Client: What surface of the target does this antibody Fv cover? The target is a putative bacterial gamma-glutamylcyclotransferase.

Target sequence: MELLFVYGTLREPAIQKKIFGRIIPGSPGVLHGYKISSKEFTDGIYPVIFPQEMDIVKGMVLEVTSSELSNCDEYEGDGYTRFKVTLESGKTAWVYTDVAFG

Starting design: VH: QVQLVQSGAELKKPGASVKLSCKASGYTLRRNFFSWVKQATGQGLEWIGEIIPFAGRIYYNEKFKGRATLTADKSTSTAYMELRSLRSEDSAVYFCARQGRYLALAIWGTGTTVTVSS VL: DIQMTQSPSSLSASVGDRVTITCKASDHIYKFLAWYQQKPGQAPRLLISGASILHTGVPSRFSGSGTGKDYTLTISSLQPEDFATYYCQQGYSDTSTFGGGTKVEIK

Structure prediction before any mutation:
Amino acid sequence: MELLFVYGTLREPAIQKKIFGRIIPGSPGVLHGYKISSKEFTDGIYPVIFPQEMDIVKGMVLEVTSSELSNCDEYEGDGYTRFKVTLESGKTAWVYTDVAFG
Amino acid sequence: QVQLVQSGAELKKPGASVKLSCKASGYTLRRNFFSWVKQATGQGLEWIGEIIPFAGRIYYNEKFKGRATLTADKSTSTAYMELRSLRSEDSAVYFCARQGRYLALAIWGTGTTVTVSS
Amino acid sequence: DIQMTQSPSSLSASVGDRVTITCKASDHIYKFLAWYQQKPGQAPRLLISGASILHTGVPSRFSGSGTGKDYTLTISSLQPEDFATYYCQQGYSDTSTFGGGTKVEIK
């Protein structure tokens, strides 16, 4: 099982149903040292995070299988990459951001 | 820039089948959701279904279930829609489209005209 | 399935007018509402996603609002290029649905 910190559309039940085949309730999470923003991609404007020492990102922590995490990689596409972070809770989780920042 | 290149116009007789293609081209394939939308001449938009190849999920409008079959080939980034037992009311432009945020259809193909006549 | 009731079905307006188009869903769609513009002979063009999020390249005179079942597209000052047909779409349920369309014509 993997922990995934989400701050965009993967929080939405309708998206989760399509990507995971189930709705994952998740729990609240906070990521320090990052700021949420928006970036234009060819198919729309999507949230990204970037390092910003005095800021935080509020989101949701999902417990996902390795297969579900692989589906998330496909869903986010090659414009995003994931890396591990330590949340305010002390838990280690994956998070997606713009490939240019990761 | 991502483009959806659709197959050419089709002229069919009632009772035949048609298989339409929609190829995603460009440097990046973000979100491999393909949706199909019908528009008969002078009419509104009608959602046919969608395929999510990487998740193994396909959804159909009940009106087309049993007659429409959605497939995809990940290696060529191509989605297909087969519509069987064609009738005159199937004469329409058929669009493919890809989802963006909130499952909105962010990128559209130019459409394939299907004409069904005796 | 979630039905989308779009109104009006057509309207006539002058350049500079404020235009409002509404969509009502038969069930809650939680901001999974998109607006499209379509001109004759063309594919639809996405204007608004997530009920209120302006799509890339769409002029700021277009705006969307709404929650629950009731959603609105507004054109603050109609321009000549805005005469077209507009559609809403819900993407919340497994089976997506479009509104019936609103044809915006020159008065």

Consultant: It covers a helix bearing K17, K18 and I19, a strand region around D43 and Y46, and a helical stretch around Y75. Binder residues carry H: for heavy or L: for light, numbered sequentially along each chain, and target residues have no prefix. All structures and binding effects here are computed, not measured.

Client: Are R to H at position H:31, F to A at H:33, L to F at L:54 and D to T at L:94 tolerated together?

Consultant: No, predicted affinity falls sharply. Originally H:R31 forms a salt bridge with D43 and a hydrogen bond to Y46, H:F33 rests against K18, I19 and Y75, and L:D94 pairs with K17, while L:L54 has no stable contact. The mutant has no reliable pose, so blame cannot be assigned.

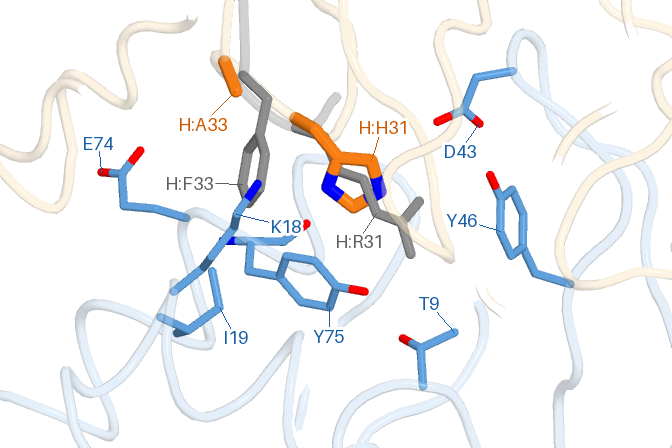
R to H at H:31 and F to A at H:33 near K18, I19, D43, Y46 and Y75, with old side chains gray, new ones orange and target residues blue. Throughout, dashed lines are the polar contacts of just the one model drawn; the text follows the consensus of the predictions, so the two can differ.

Client: Would a design with F to V at position H:33, Y to T at L:92 and D to Q at L:94 bind less well than the start?

Consultant: Yes, far less well in the prediction, again without a trustworthy pose. It shrinks H:F33, removes the ring that L:Y92 lays against A14, and neutralizes the partner of K17. Any of these could matter.

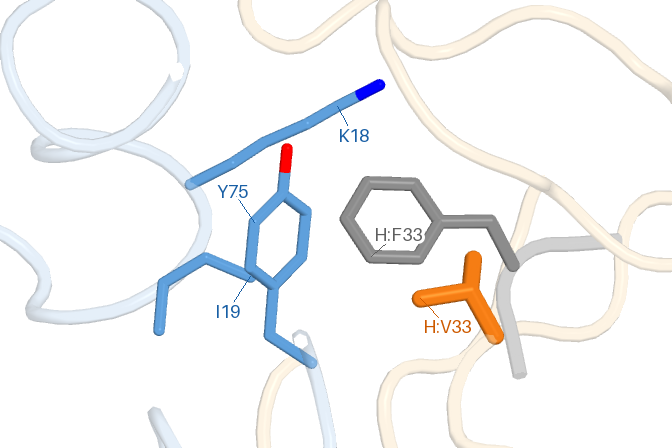
F to V at H:33, with K18, I19 and Y75.

Client: Would R to P at position H:57, R to Y at H:101 and T to Y at L:56 count as affinity maturation?

Consultant: No, they erode predicted affinity. H:R57 touches K18 and hydrogen-bonds to the F20 backbone, whereas proline makes no lasting contact. H:Y101 trades contacts with I45 for T9 and P47 while staying on Y46, and L:Y56 still meets E40. The lost H:57 contacts are a plausible cause.

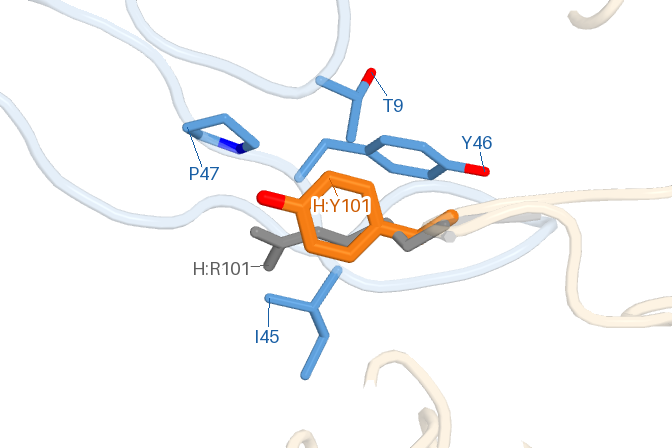
R to Y at H:101, with T9, I45, Y46 and P47.

Client: Does the binder tolerate F to G at position H:33, R to Y at H:57 and Y to W at H:59?

Consultant: No, the predicted loss is large, and no dependable pose emerges. Glycine removes the side chain facing K18, I19 and Y75. The other mutations put bulky rings where H:R57 reaches F20 and H:Y59 grazes K17 and K18. Every severe loss so far shrinks H:33, though never alone.

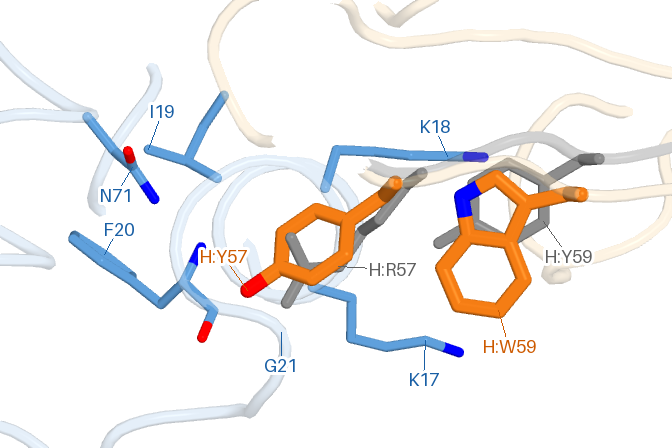
R to Y at H:57 and Y to W at H:59, with the target stretch from K17 to G21.

Client: Would E to V at position H:50, F to W at L:32 and D to E at L:94 weaken binding?

Consultant: Yes, predicted binding is weaker. Valine cannot keep the salt bridge from H:E50 to K18, and L:E94 exchanges the K17 salt bridge for a backbone hydrogen bond with K18. L:W32 covers E12, A14 and I15 as phenylalanine does. Leaving both lysines unpaired probably hurts, although H:R57 and L:Y92 also lose packing.

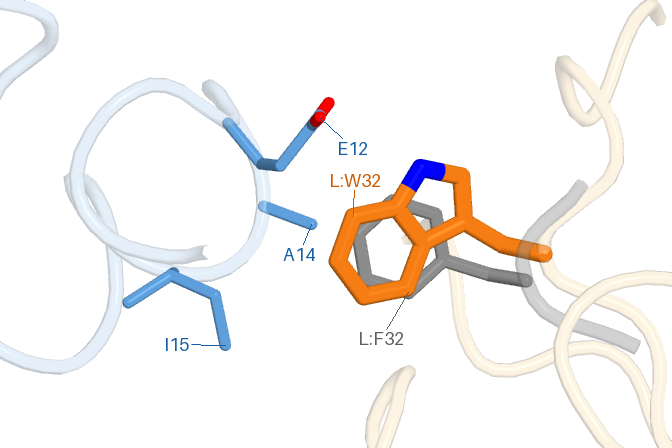
F to W at L:32, with E12, A14 and I15.

Client: Is Y to M at position H:102 an affinity-maturing mutation?

Consultant: No, predicted affinity stays flat. The tyrosine only brushes E12, and methionine finds no regular partner, so little seems to be at stake in this CDR-H3 side chain. The starting design remains the current lead.

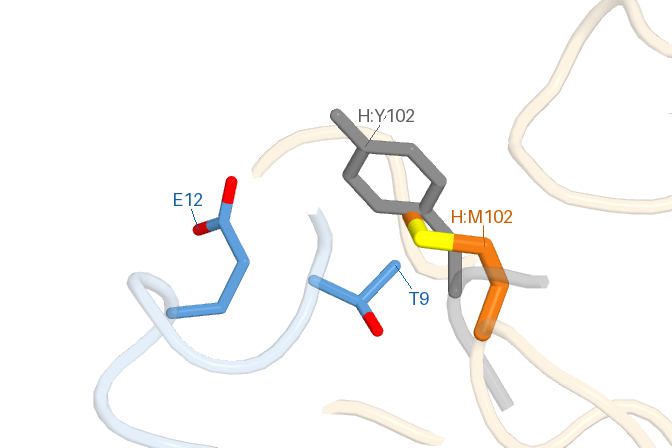
Y to M at H:102, with T9 and E12.

Client: Are R to V at position H:30, L to M at L:54 and T to F at L:56 tolerated?

Consultant: Yes, with predicted affinity about unchanged. H:R30 lies against Y46 and Y80 and hydrogen-bonds to the E76 backbone, while valine merely skims D43. L:M54 stays clear of the target, and L:F56 keeps touching E40. The arginine's contacts look dispensable, unless the other mutations compensate.

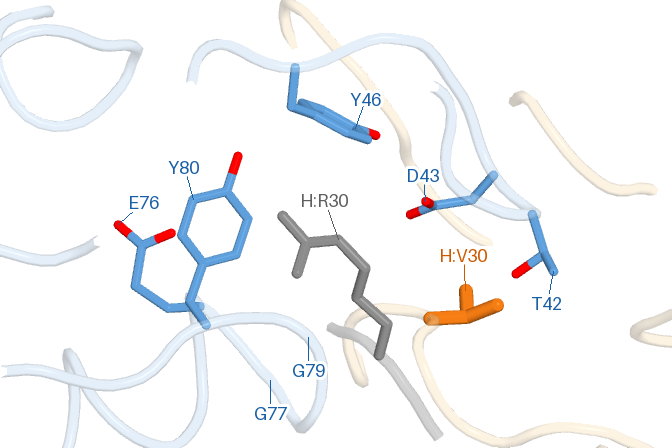
R to V at H:30, with D43, Y46, E76 and Y80.

Client: Would R to Y at position H:101, on its own, bind less well than the current lead?

Consultant: No, it is predicted to bind better and becomes the current lead. Arginine packs against I45 and Y46 and hydrogen-bonds to the I45 backbone. Tyrosine instead contacts T9, Y46 and P47, preserving the backbone hydrogen bond to Y46, and H:R31 gains a bond to the E76 backbone. A ring probably suits this uncharged patch better. The earlier loss with this mutation therefore points to its companions at H:57 and L:56.

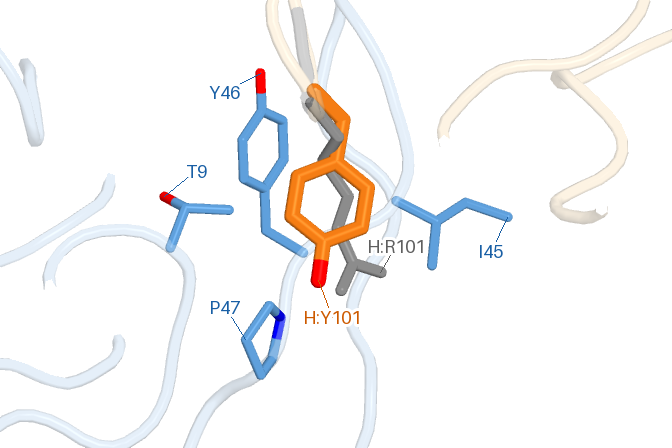
R to Y at H:101 as a single mutation, with T9, I45, Y46 and P47.

Client: Does R to K at position H:30 mature affinity?

Consultant: No, the prediction is essentially level. In the current lead, H:R30 forms a salt bridge with D78. Lysine keeps it and also touches E74 and G77. Either positive side chain suits this acidic edge, though the valine design suggests charge is optional.

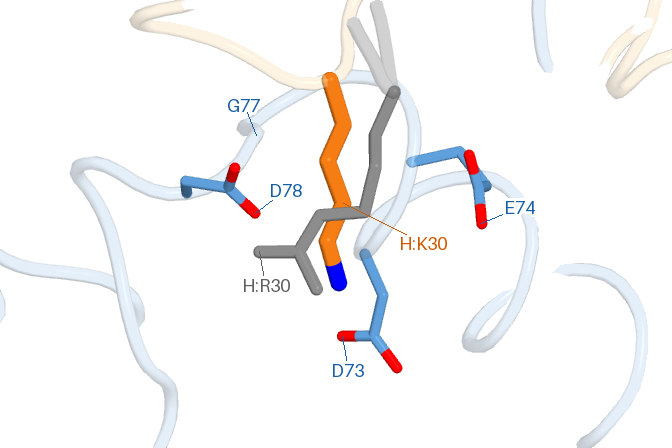
R to K at H:30, with E74, G77 and D78.

Client: Is F to Q at position H:33 tolerated without loss of affinity?

Consultant: No, predicted affinity drops steeply. Glutamine holds none of the ring's contacts with K18, I19 and Y75. This isolates the position: a polar amide seems a poor match for a surface formed by isoleucine, tyrosine and the hydrocarbon stem of lysine.

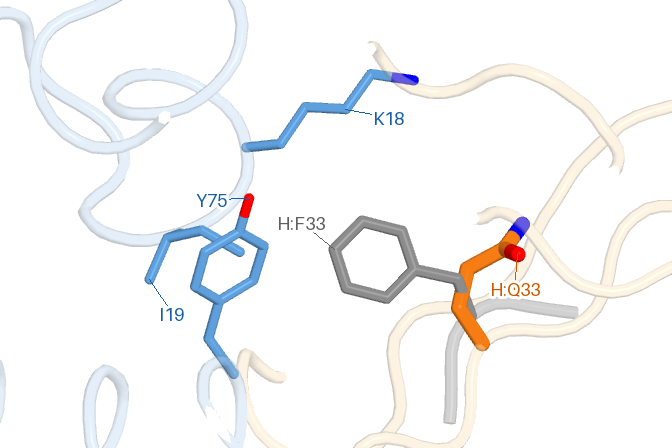
F to Q at H:33, with K18, I19 and Y75.

Client: Would T to L at position L:56 bind less well than the current lead?

Consultant: No, about as well by prediction. Threonine touches E40 and hydrogen-bonds to it. Leucine gives up the bond but spreads across E40, G44 and I45, apparently an even exchange. Threonine stays.

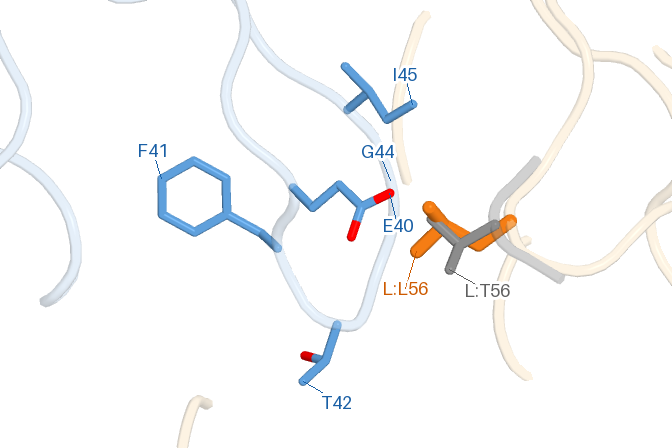
T to L at L:56, with E40, G44 and I45.

Client: Would F to R at position H:54 be considered maturing?

Consultant: No, it severely erodes predicted affinity. H:F54, in CDR-H2, nestles among I19, N71, E74 and Y75, and with arginine the complex cannot be placed with confidence. Although E74 offers an opposite charge, this site appears to need nonpolar packing more.

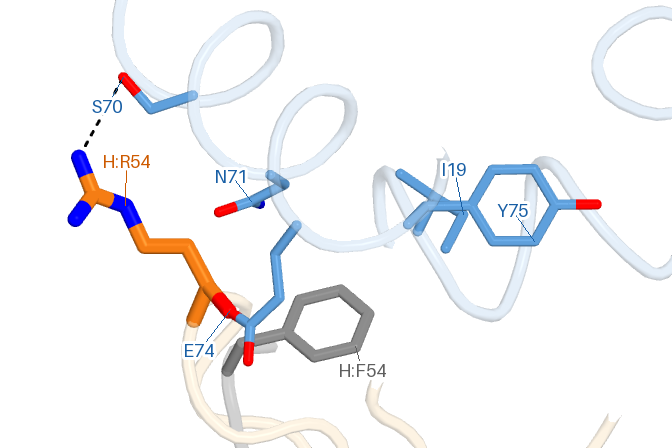
F to R at H:54, with I19, N71, E74 and Y75.

Client: Are F to L at position H:33, E to D at H:50, Y to M at H:102 and G to P at L:91 tolerated together?

Consultant: Yes, and predicted affinity even improves, so all four enter the current lead. H:D50 retains the K18 salt bridge. H:L33 only lightly touches the ring's former partners, H:M102 gives up the hold that H:Y102 has on E12 in the preceding lead, and L:P91 newly grazes K18. H:Y101 leaves P47 but gains a backbone-to-backbone hydrogen bond with D43. These contacts do not clearly explain the gain, and no single mutation can take credit. Leucine may retain enough nonpolar bulk at H:33, unlike the smaller or polar replacements.

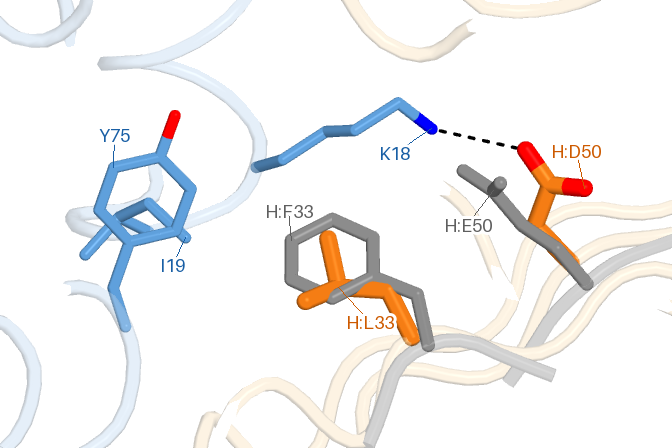
F to L at H:33 and E to D at H:50, with K18, I19 and Y75.

Client: Would L to F at position H:29, G to D at H:56, M to Q at H:102 and F to V at L:32 weaken binding?

Consultant: Yes, greatly, according to the prediction. L:F32 covers E12, A14 and I15, and valine loses that patch. H:29 and H:56 make no consistent contact before or after, and H:102 just shifts a faint touch from T9 to E12. The missing ring is the visible suspect, but the other mutations could disturb loop shape.

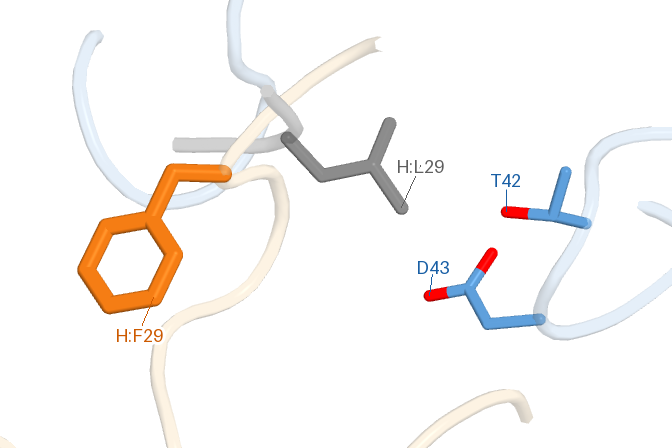
L to F at H:29, with T42 and D43.

Client: Do R to M at position H:57, R to I at H:98 and Q to L at H:99 mature affinity?

Consultant: Yes, predicted affinity rises, and this design becomes the current lead. H:R57 hydrogen-bonds to the backbones of K18 and F20, whereas methionine lies against F20 and G21. H:Y59 now packs against K18 and bonds to the K17 and K18 backbones. H:98 remains out of contact, and H:L99 only brushes D43. Removing positive charge near the lysines may help, but the three mutations are not separated.

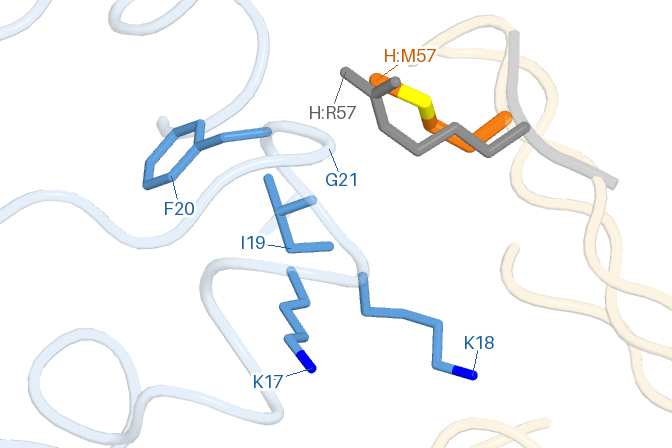
R to M at H:57, with K17, K18, F20 and G21.

Client: Is L to I at position L:54 tolerated?

Consultant: Yes, with no real change in predicted affinity. Both side chains scarcely reach I45, and a new contact between L:H55 and D43 brings no evident benefit. Leucine stays.

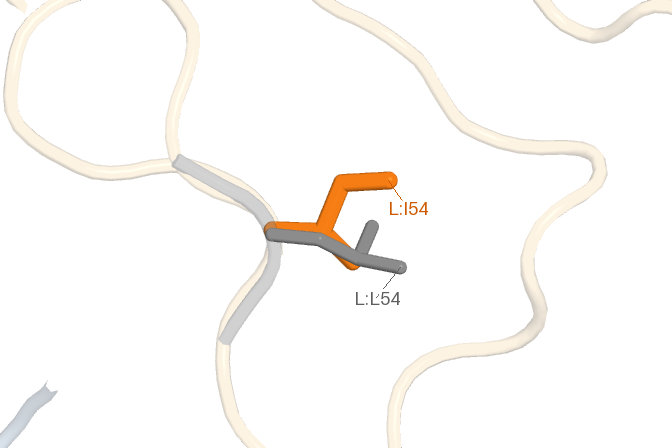
L to I at L:54, with no target residue close enough to be drawn.

Client: Which design is best overall?

Consultant: The current lead, carrying H:L33, H:D50, H:M57, H:I98, H:L99, H:Y101, H:M102 and L:P91. It has a confidently modelled interface and is predicted to bind far better than the start.

Final design: VH: QVQLVQSGAELKKPGASVKLSCKASGYTLRRNLFSWVKQATGQGLEWIGDIIPFAGMIYYNEKFKGRATLTADKSTSTAYMELRSLRSEDSAVYFCAILGYMLALAIWGTGTTVTVSS VL: DIQMTQSPSSLSASVGDRVTITCKASDHIYKFLAWYQQKPGQAPRLLISGASILHTGVPSRFSGSGTGKDYTLTISSLQPEDFATYYCQQPYSDTSTFGGGTKVEIK

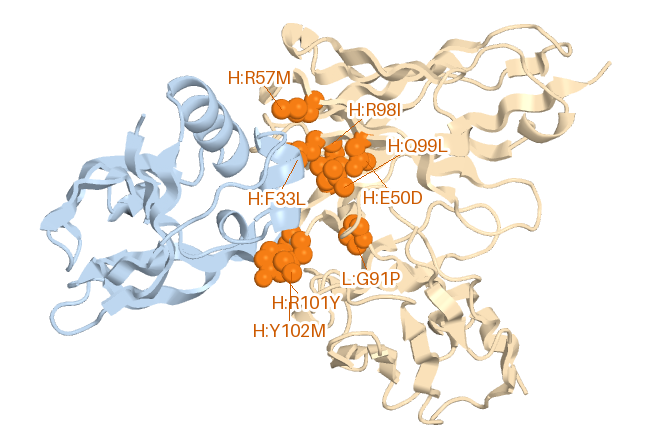
The whole final complex, with the target pale blue, the binder pale orange and side chains that differ from the start as orange spheres.

Client: What does this target want from a binder?

Consultant: The predictions favor nonpolar side chains against I19 and Y75, with phenylalanine at H:54 and leucine or phenylalanine at H:33. They favor tyrosine at H:101 against T9 and Y46. With less direct evidence, they support a ring at L:32 over A14 and I15, and methionine at H:57 beside H:Y59.

Around that packing, the best design pairs acids at H:50 and L:94 with K18 and K17, and H:R31 with D43, though none of these is varied alone. H:30, H:102, L:54 and L:56 look more permissive.

The predictions argue most clearly against arginine at H:54 and glutamine at H:33. Combined mutations also caution against small residues at H:33 or L:32, proline at H:57, and leaving the two lysines without acidic partners.